Tuning a minibinder against a LuxR-type helix-turn-helix protein

We start with a 77-residue helical minibinder that lays its first and third helices against a largely helical surface. The target is an HTH luxR-type domain-containing protein from Paracoccaceae, possibly just one domain of it.

Target: MTALPPNAFTAHGSMGLHVMAAMAHFGTSRLSEREAEVAQLILQGHSSKVIARMLGNSPETVKVFRKRIHTKLGLATSAELFSLFLAALCAAPHGSTDDPLIHLN

Starting binder: QTLQEIFDEFFEKMQPEFDEVLEKIEDSDDAEEKKNLLKTFFDEFVKKEAEVKLEGKEKALELLEVYFEIFAENVAN

In silico complex, binder last:
Amino acid sequence: MTALPPNAFTAHGSMGLHVMAAMAHFGTSRLSEREAEVAQLILQGHSSKVIARMLGNSPETVKVFRKRIHTKLGLATSAELFSLFLAALCAAPHGSTDDPLIHLN
Amino acid sequence: QTLQEIFDEFFEKMQPEFDEVLEKIEDSDDAEEKKNLLKTFFDEFVKKEAEVKLEGKEKALELLEVYFEIFAENVAN
Repeated sequence: MTALPPNAFTAHGSMGLHVMAAMAHFGTSRLSEREAEVAQLILQGHSSKVIARMLGNSPETVKVFRKRIHTKLGLATSAELFSLFLAALCAAPHGSTDDPLIHLN
Repeated sequence: QTLQEIFDEFFEKMQPEFDEVLEKIEDSDDAEEKKNLLKTFFDEFVKKEAEVKLEGKEKALELLEVYFEIFAENVAN
């Protein structure tokens, strides 16, 4: 038996596309371009060290961006970033290509 | 109950538990341990939400499942 693990796009079709679109645009309405990019990589599960490597920055620079993101989005804890994204993901219409944050409220 | 309301309940119930998981993941160098921590959290979240018989929750849980699969793959690198 071949164990073919389903991935988000194969197993879920339009749901997978919705998640990826929301992820790709998260924060662009409220953060700088760099801050949004860092926030999106955090939401994908990357550590500060990995993000620093991917963007060509020091880990300390990434930590500064994390603080700015938390301040601009009104977040007190790391989990609040994830909770905010998930709320926005659920609020955003399927097929939208805008920042899912604009659909909250 | 809307998807937004289901999500607000997640915010109230599970956020402290997720903060603990994130701290443990940050402290771990073991990719398998990190995956298991996330899987345990997600399984518990789904179990608690299954106890709530609300319209629309299945779509919210499906979106979360997709998201956590992506998250877990990247946490392990």

The binder's first helix runs along the target from Thr77 to Cys90. Its third helix sets Tyr67 among target Val19, Met23, Leu43, Phe82, Phe85 and Leu86. Every structure and binding outcome here is a computer prediction, not a measurement. Each edit is made in the binder and judged against the current lead, initially this design.

1. We begin with V75A. Binder Val75, late in the third helix, rests on target Gly45. My read is that predicted affinity shows no real difference, so the lead stays. Alanine only grazes Gly45, which suggests that this peripheral contact is worth little.

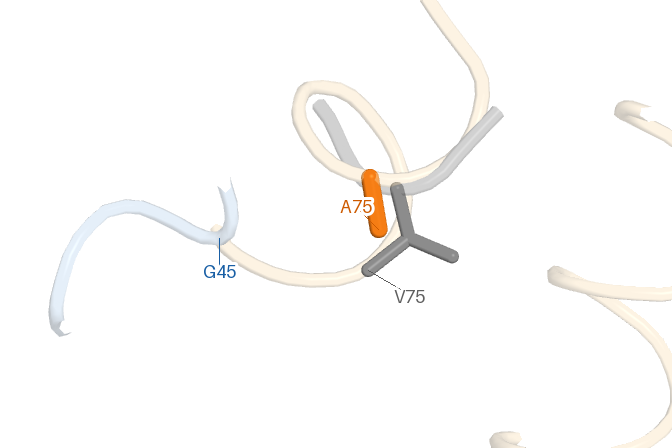
V75A beside target Gly45, with the old side chain gray, the new one orange and target residues blue. Here and below, any dashes link polar atoms that lie close in one sampled model; the description keeps to bonds found in a majority of the models.

2. Next is F7L+F18K+L22I+E65L. Binder Phe7 touches target Leu86 and Cys90, Phe18 and Leu22 share target Ala79 and Phe82, and Glu65 brushes target His12. With these edits, the binder may well bind less avidly, the prediction says, and we drop them. No reliable placement emerges. Losing two aromatic rings from a greasy face could be responsible, but no edit is isolated.

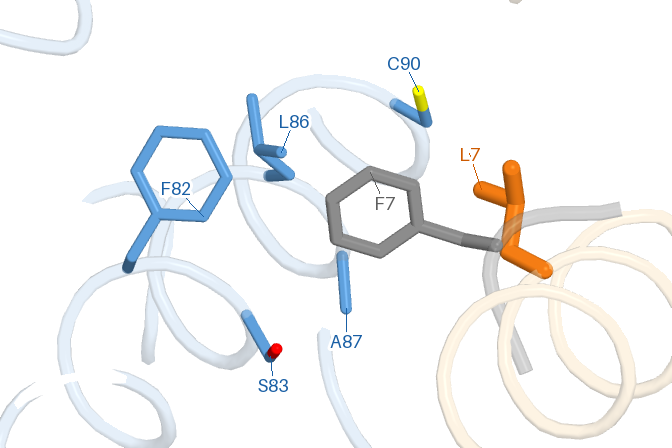
F7L with target Phe82, Ser83, Leu86, Ala87 and Cys90.

3. Q15A shortens a first-helix glutamine that lies against target Glu80. It is expected to strengthen the complex greatly, and it becomes the current lead. Ala15 itself has no lasting contact. Instead, binder Gln4 reaches target Ala87, and Asp8 hydrogen-bonds to target Ser83, though close to the like-charged Glu80. Binder Asp19 loses its hydrogen bonds to target Thr77 and the Ala79 backbone. I infer that the smaller side chain lets the helix settle into a better position.

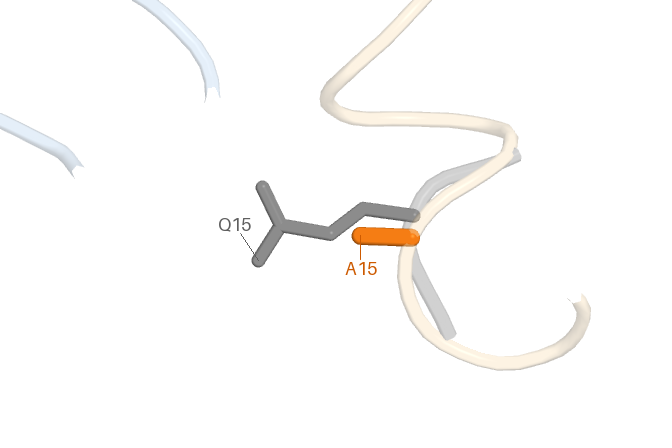
Q15A, with the old binder laid onto the new pose and no target residue near enough to draw.

4. Q1M changes the binder's first residue, which has no regular target contact. If it is made, the binder is predicted to bind far worse, so we keep glutamine. Methionine finds no partner either, yet binder Phe7 loses target Ser83 and Ala87, while Asp19 regains the target's Ala79 backbone. The helix seems to slip toward its starting position, though the contacts don't say why.

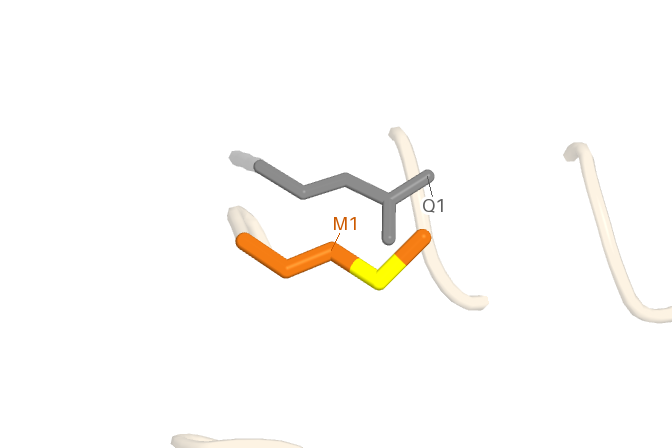
Q1M, with the old binder laid onto the new pose and no target residue within drawing range.

5. Now consider E69Q+F71M+N77Q. Binder Glu69 hydrogen-bonds to target His12, Phe71 covers target Leu43, Gln44 and Gly45, and Asn77 is free at the chain's end. This variant is predicted to bind more avidly than the current lead, and replaces it. Gln69 keeps the hydrogen bond, Met71 touches only Gly45, and Gln77 stays free. Apparently His12 accepts a neutral partner and the ring at 71 is dispensable, but the source of the gain is unclear.

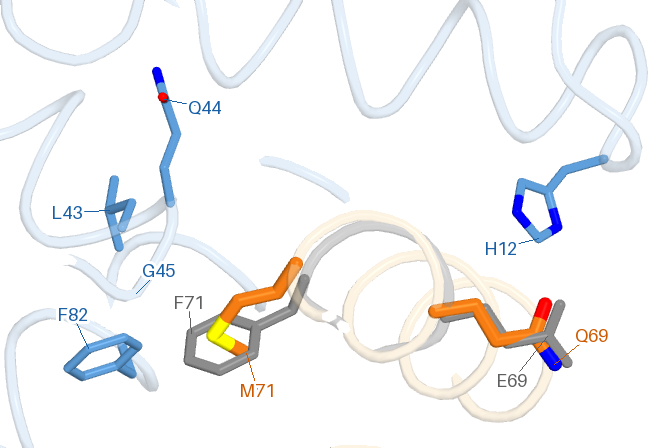
F71M and E69Q with target His12, Leu43, Gln44, Gly45 and Phe82.

6. In F18S+L22D+L63M+Y67L, binder Phe18 starts on target Phe82, Leu22 near target Gly45, Leu63 against target Met15, His18, Leu89 and Cys90, and Tyr67 in its hydrophobic pocket. I read the prediction as a large loss in affinity, and the lead holds. The binder has no dependable position on the target. Leucine cannot supply tyrosine's ring or hydroxyl, though the other edits may share the blame.

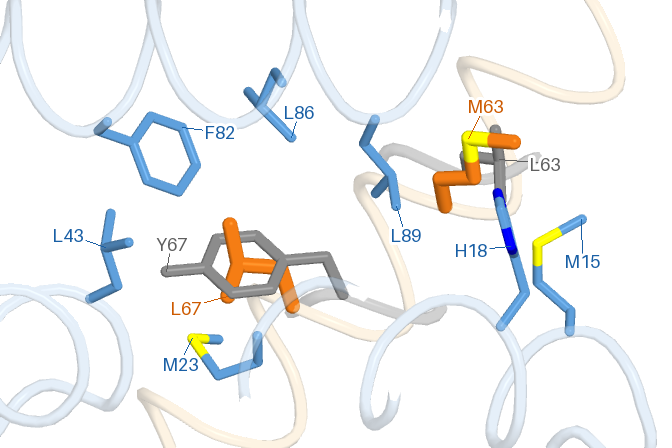
Y67L and L63M with target Met15, His18, Met23, Leu43, Phe82, Leu86 and Leu89.

7. Y67W changes that tyrosine alone, which fills the pocket and hydrogen-bonds to the backbone of target Leu43. With tryptophan, the modelled binder may well bind much less avidly, so tyrosine stays. The new ring keeps the hydrogen bond and most neighbors but loses target Val19, and binder Leu63 leaves target His18. The pocket probably fits the larger ring poorly.

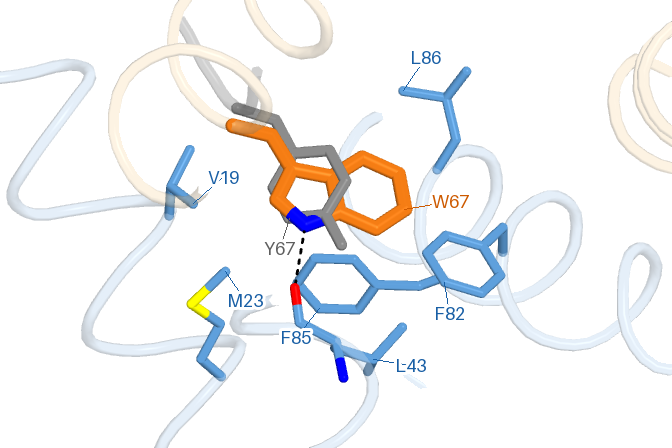
Y67W among target Val19, Met23, Leu43, Phe82, Phe85 and Leu86.

8. L22F enlarges a first-helix residue that only skims target Gly45. It is expected to leave the complex about as strong as before, and we don't adopt it. Phenylalanine skims Gly45 too, so the extra bulk seems to find nothing to grip.

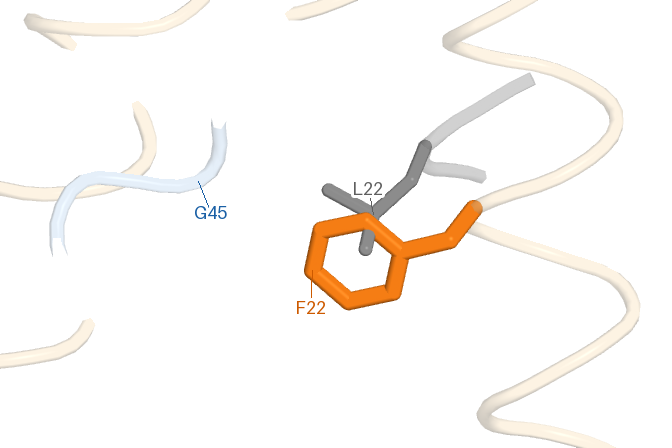
L22F near target Gly45.

9. F11W enlarges a first-helix ring seated on target Ala79, Phe82, Ser83 and Leu86. Make this edit and predicted binding is far worse, so Phe11 remains. Tryptophan hydrogen-bonds to Ser83 but loses Ala79 and Phe82, and binder Phe7 comes off Ser83. A new hydrogen bond apparently cannot pay for disturbed hydrophobic packing.

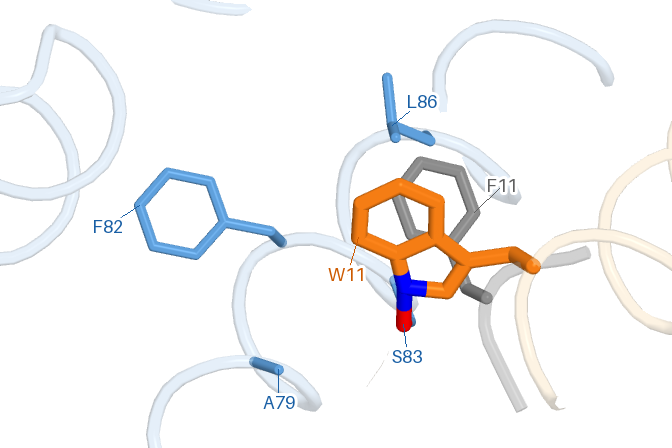
F11W with target Ala79, Phe82, Ser83 and Leu86, the old binder laid onto the new pose.

10. A60M lengthens a third-helix residue that just reaches target Cys90. The variant is expected to bind less avidly than the current lead, and is set aside. Methionine does settle against Cys90, but binder Gln4 loses target Ala87 and Phe11 loses target Phe82. The added bulk may nudge the first helix out of place.

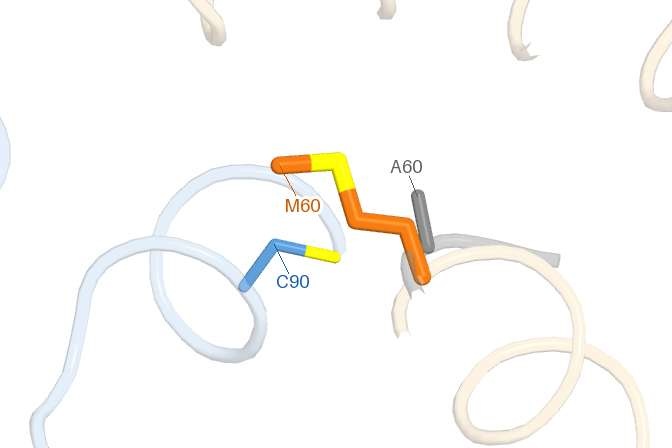
A60M beside target Cys90.

11. Now we have F7W+F11A+E73T. Binder Phe7 lies on target Ser83, Leu86, Ala87 and Cys90, Phe11 spans target Ala79 to Leu86, and Glu73 hydrogen-bonds to target His12. My read is a large drop in computed affinity, so none is kept. Trp7 loses Ser83, Ala11 scarcely reaches it, and Thr73 gives up the hydrogen bond. Emptying the space at 11 is a plausible cause, though not one we can separate.

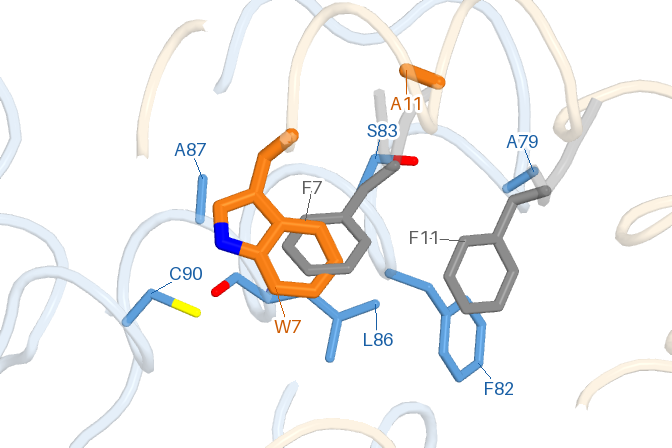
F7W and F11A with target Ala79, Phe82, Ser83, Leu86, Ala87 and Cys90.

12. In F18W+Y67F+N74D, binder Phe18 begins on target Phe82, Tyr67 in its pocket and Asn74 on target Gln44. The modelled binder may well bind less avidly, and the lead is unchanged. Trp18 and Asp74 keep their partners, while Phe67, lacking a hydroxyl, loses both its contact and its hydrogen bond with target Leu43. That makes the hydroxyl a suspect, without proving the case.

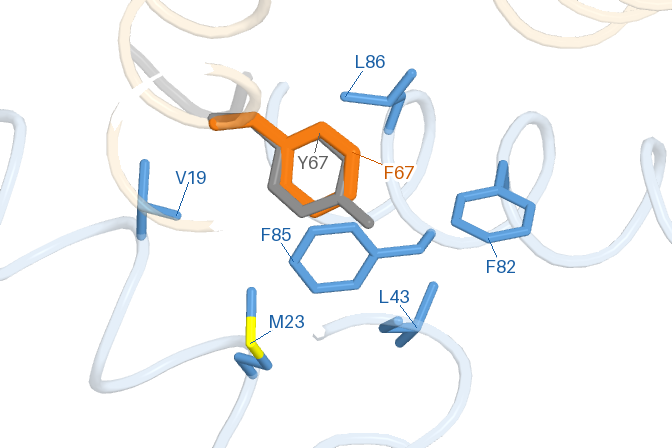
Y67F among target Val19, Met23, Leu43, Phe82, Phe85 and Leu86.

13. Q4I puts a branched hydrophobic residue where binder Gln4 meets target Ala87. It is expected to weaken the complex greatly, so we keep Gln4. Isoleucine adds target Cys90 and Ala91, but binder Phe7 loses target Ser83 and Ala87, and Leu63 loses Cys90. The local gain seems to come at the expense of more important neighbors.

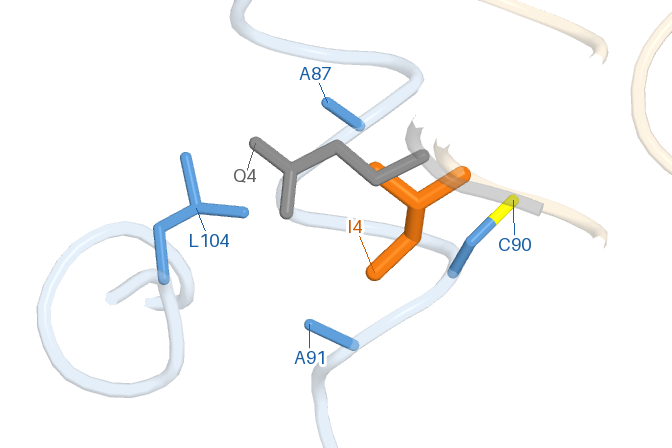
Q4I with target Ala87, Cys90, Ala91 and Leu104, the old binder laid onto the new pose.

14. E26I replaces a glutamate, late in the first helix, that lies against target Lys49. If it is made, predicted binding is far worse, and Glu26 stays. Isoleucine meets target Arg66 instead, while binder Phe7 loses target Ser83 and Phe11 loses target Phe82. Without an acid facing the lysine, the helix may lose a tether.

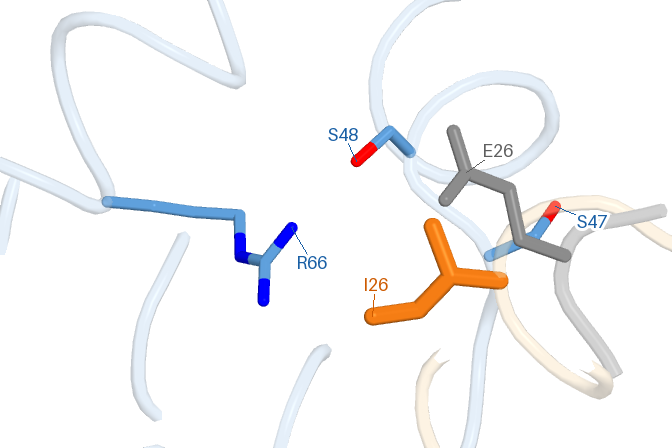
E26I with target Ser47, Ser48 and Arg66, the old binder laid onto the new pose.

15. E26D shortens the same glutamate beside target Lys49. This variant is predicted to bind more avidly than the current lead, and takes its place. Aspartate forms a salt bridge with Lys49 and a hydrogen bond with target Ser47, and binder Glu12 gains a hydrogen bond to target Thr77. The shorter acid probably holds its charge where both Lys49 and Ser47 can use it.

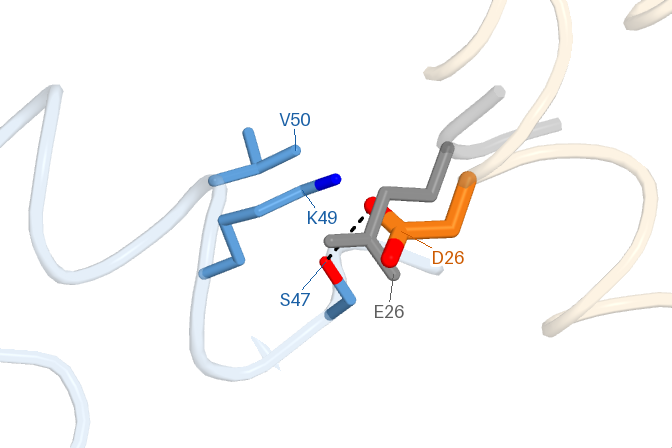
E26D with target Ser47, Lys49 and Val50.

16. I70E introduces a charge where the third helix rests on target Gly16, Val19 and Met20. I read the prediction as a large loss in affinity, so isoleucine stays. Glutamate abandons that patch for target Phe9, presumably because a carboxylate is costly to bury against nonpolar groups.

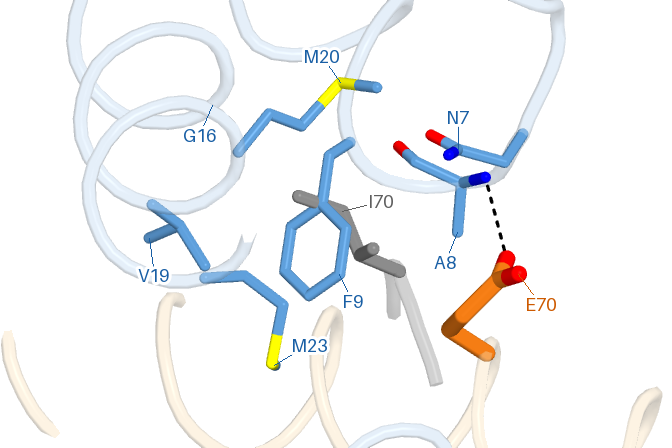
I70E with target Phe9, Gly16, Val19, Met20 and Met23.

17. L64P changes a third-helix leucine touching target Leu86. With proline, the modelled binder may well bind far less avidly, and we keep leucine. Proline touches Leu86 and also target Cys90, but binder Ile70 loses target Gly16. Proline cannot donate a backbone hydrogen bond, so it may distort the helix that carries Tyr67.

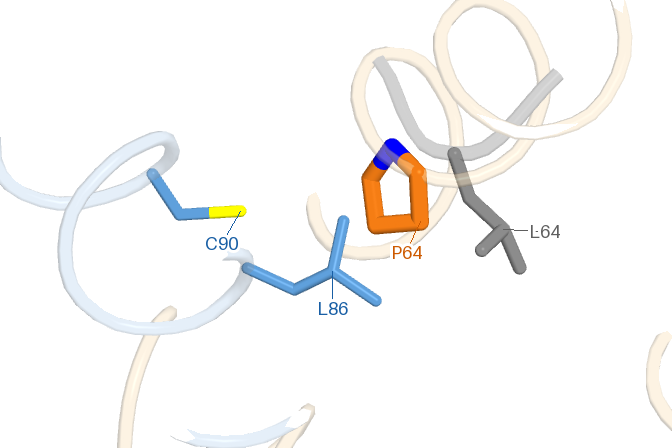
L64P with target Leu86 and Cys90.

18. Next comes D8K+F10L+V66T+N74S. Binder Asp8 hydrogen-bonds to target Ser83, Phe10 has no stable target contact, Val66 touches target His12, Met15 and Val19, and Asn74 meets target Gln44. The set is expected to strengthen the complex, and becomes the current lead. Lys8 forms a salt bridge with target Glu80, Leu10 stays off the target, Thr66 keeps Met15 and Val19, and Ser74 keeps Gln44. The charge reversal is an attractive explanation, but it is never tested alone.

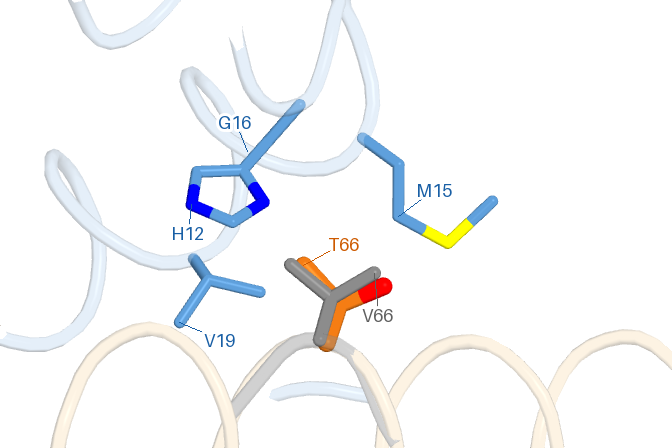
V66T with target His12, Met15, Gly16 and Val19.

19. In L3I+L22F+L63Y+Y67E, binder Leu3 starts on target Cys90, Leu22 on target Gly45, Leu63 between target Met15 and Cys90, and Tyr67 in its pocket. With these edits, predicted binding is far worse, so the lead stands. No trustworthy arrangement appears. L22F was neutral on an earlier lead, and a charge in the hydrophobic pocket is my main suspect, though crowding at 63 could contribute.

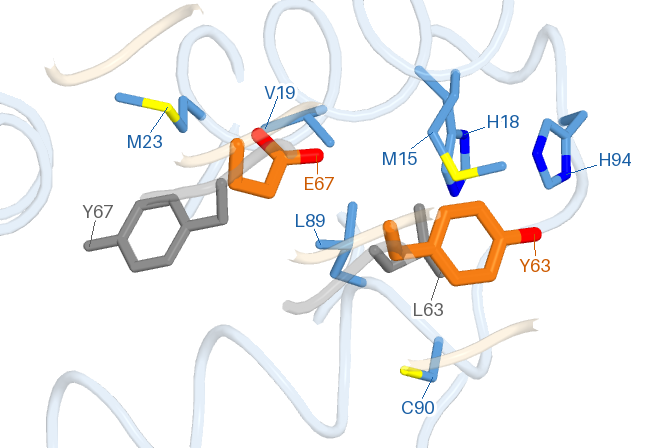
Y67E and L63Y with target Met15, His18, Val19, Met23, Leu89 and Cys90, the variant laid onto the earlier design's pose.

The best design overall is variant 18, which carries D8K+F10L+Q15A+E26D+V66T+E69Q+F71M+N74S+N77Q. Its interface is modelled with confidence, and it is predicted to bind far better than the start.

Final binder: QTLQEIFKELFEKMAPEFDEVLEKIDDSDDAEEKKNLLKTFFDEFVKKEAEVKLEGKEKALELLETYFQIMAESVAQ

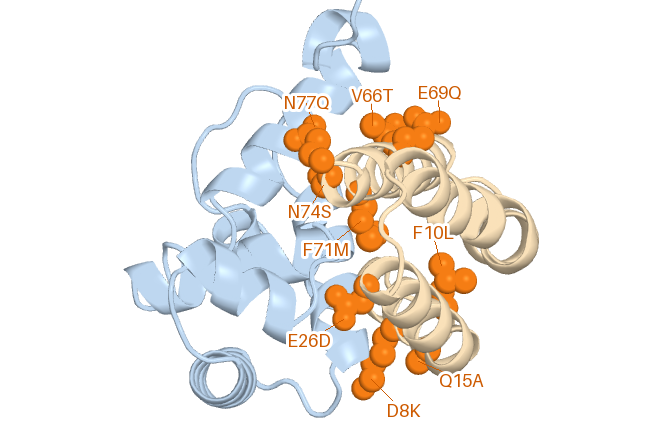
The whole final complex, with the target pale blue, the binder pale orange and side chains that differ from the start as orange spheres.

So what does this target want? The predictions favor a closely fitted hydrophobic center. Binder Tyr67 fills the pocket and hydrogen-bonds to the target's Leu43 backbone, and every variant replacing it fares worse. Phe7 and Phe11 cover the target helix around Ser83 and Leu86, while Leu63, Leu64 and Ile70 supply aliphatic contacts from the third helix.

Around that center, the predictions favor alanine at binder position 15 and a short acid at 26, facing target Ser47 and Lys49. More tentatively, they favor lysine at 8 opposite target Glu80 and hydrogen-bonding side chains at 69 and 73 for target His12. Positions 22 and 75 tolerate the nonpolar swaps tried alone.

They disfavor tryptophan at 11 or 67, a charge at 70, proline at 64, and hydrophobic replacements at 1, 4, 26 or 60. Several of those edits add a local contact while unsettling the first helix, so judge each new contact by what it costs the rest of the interface.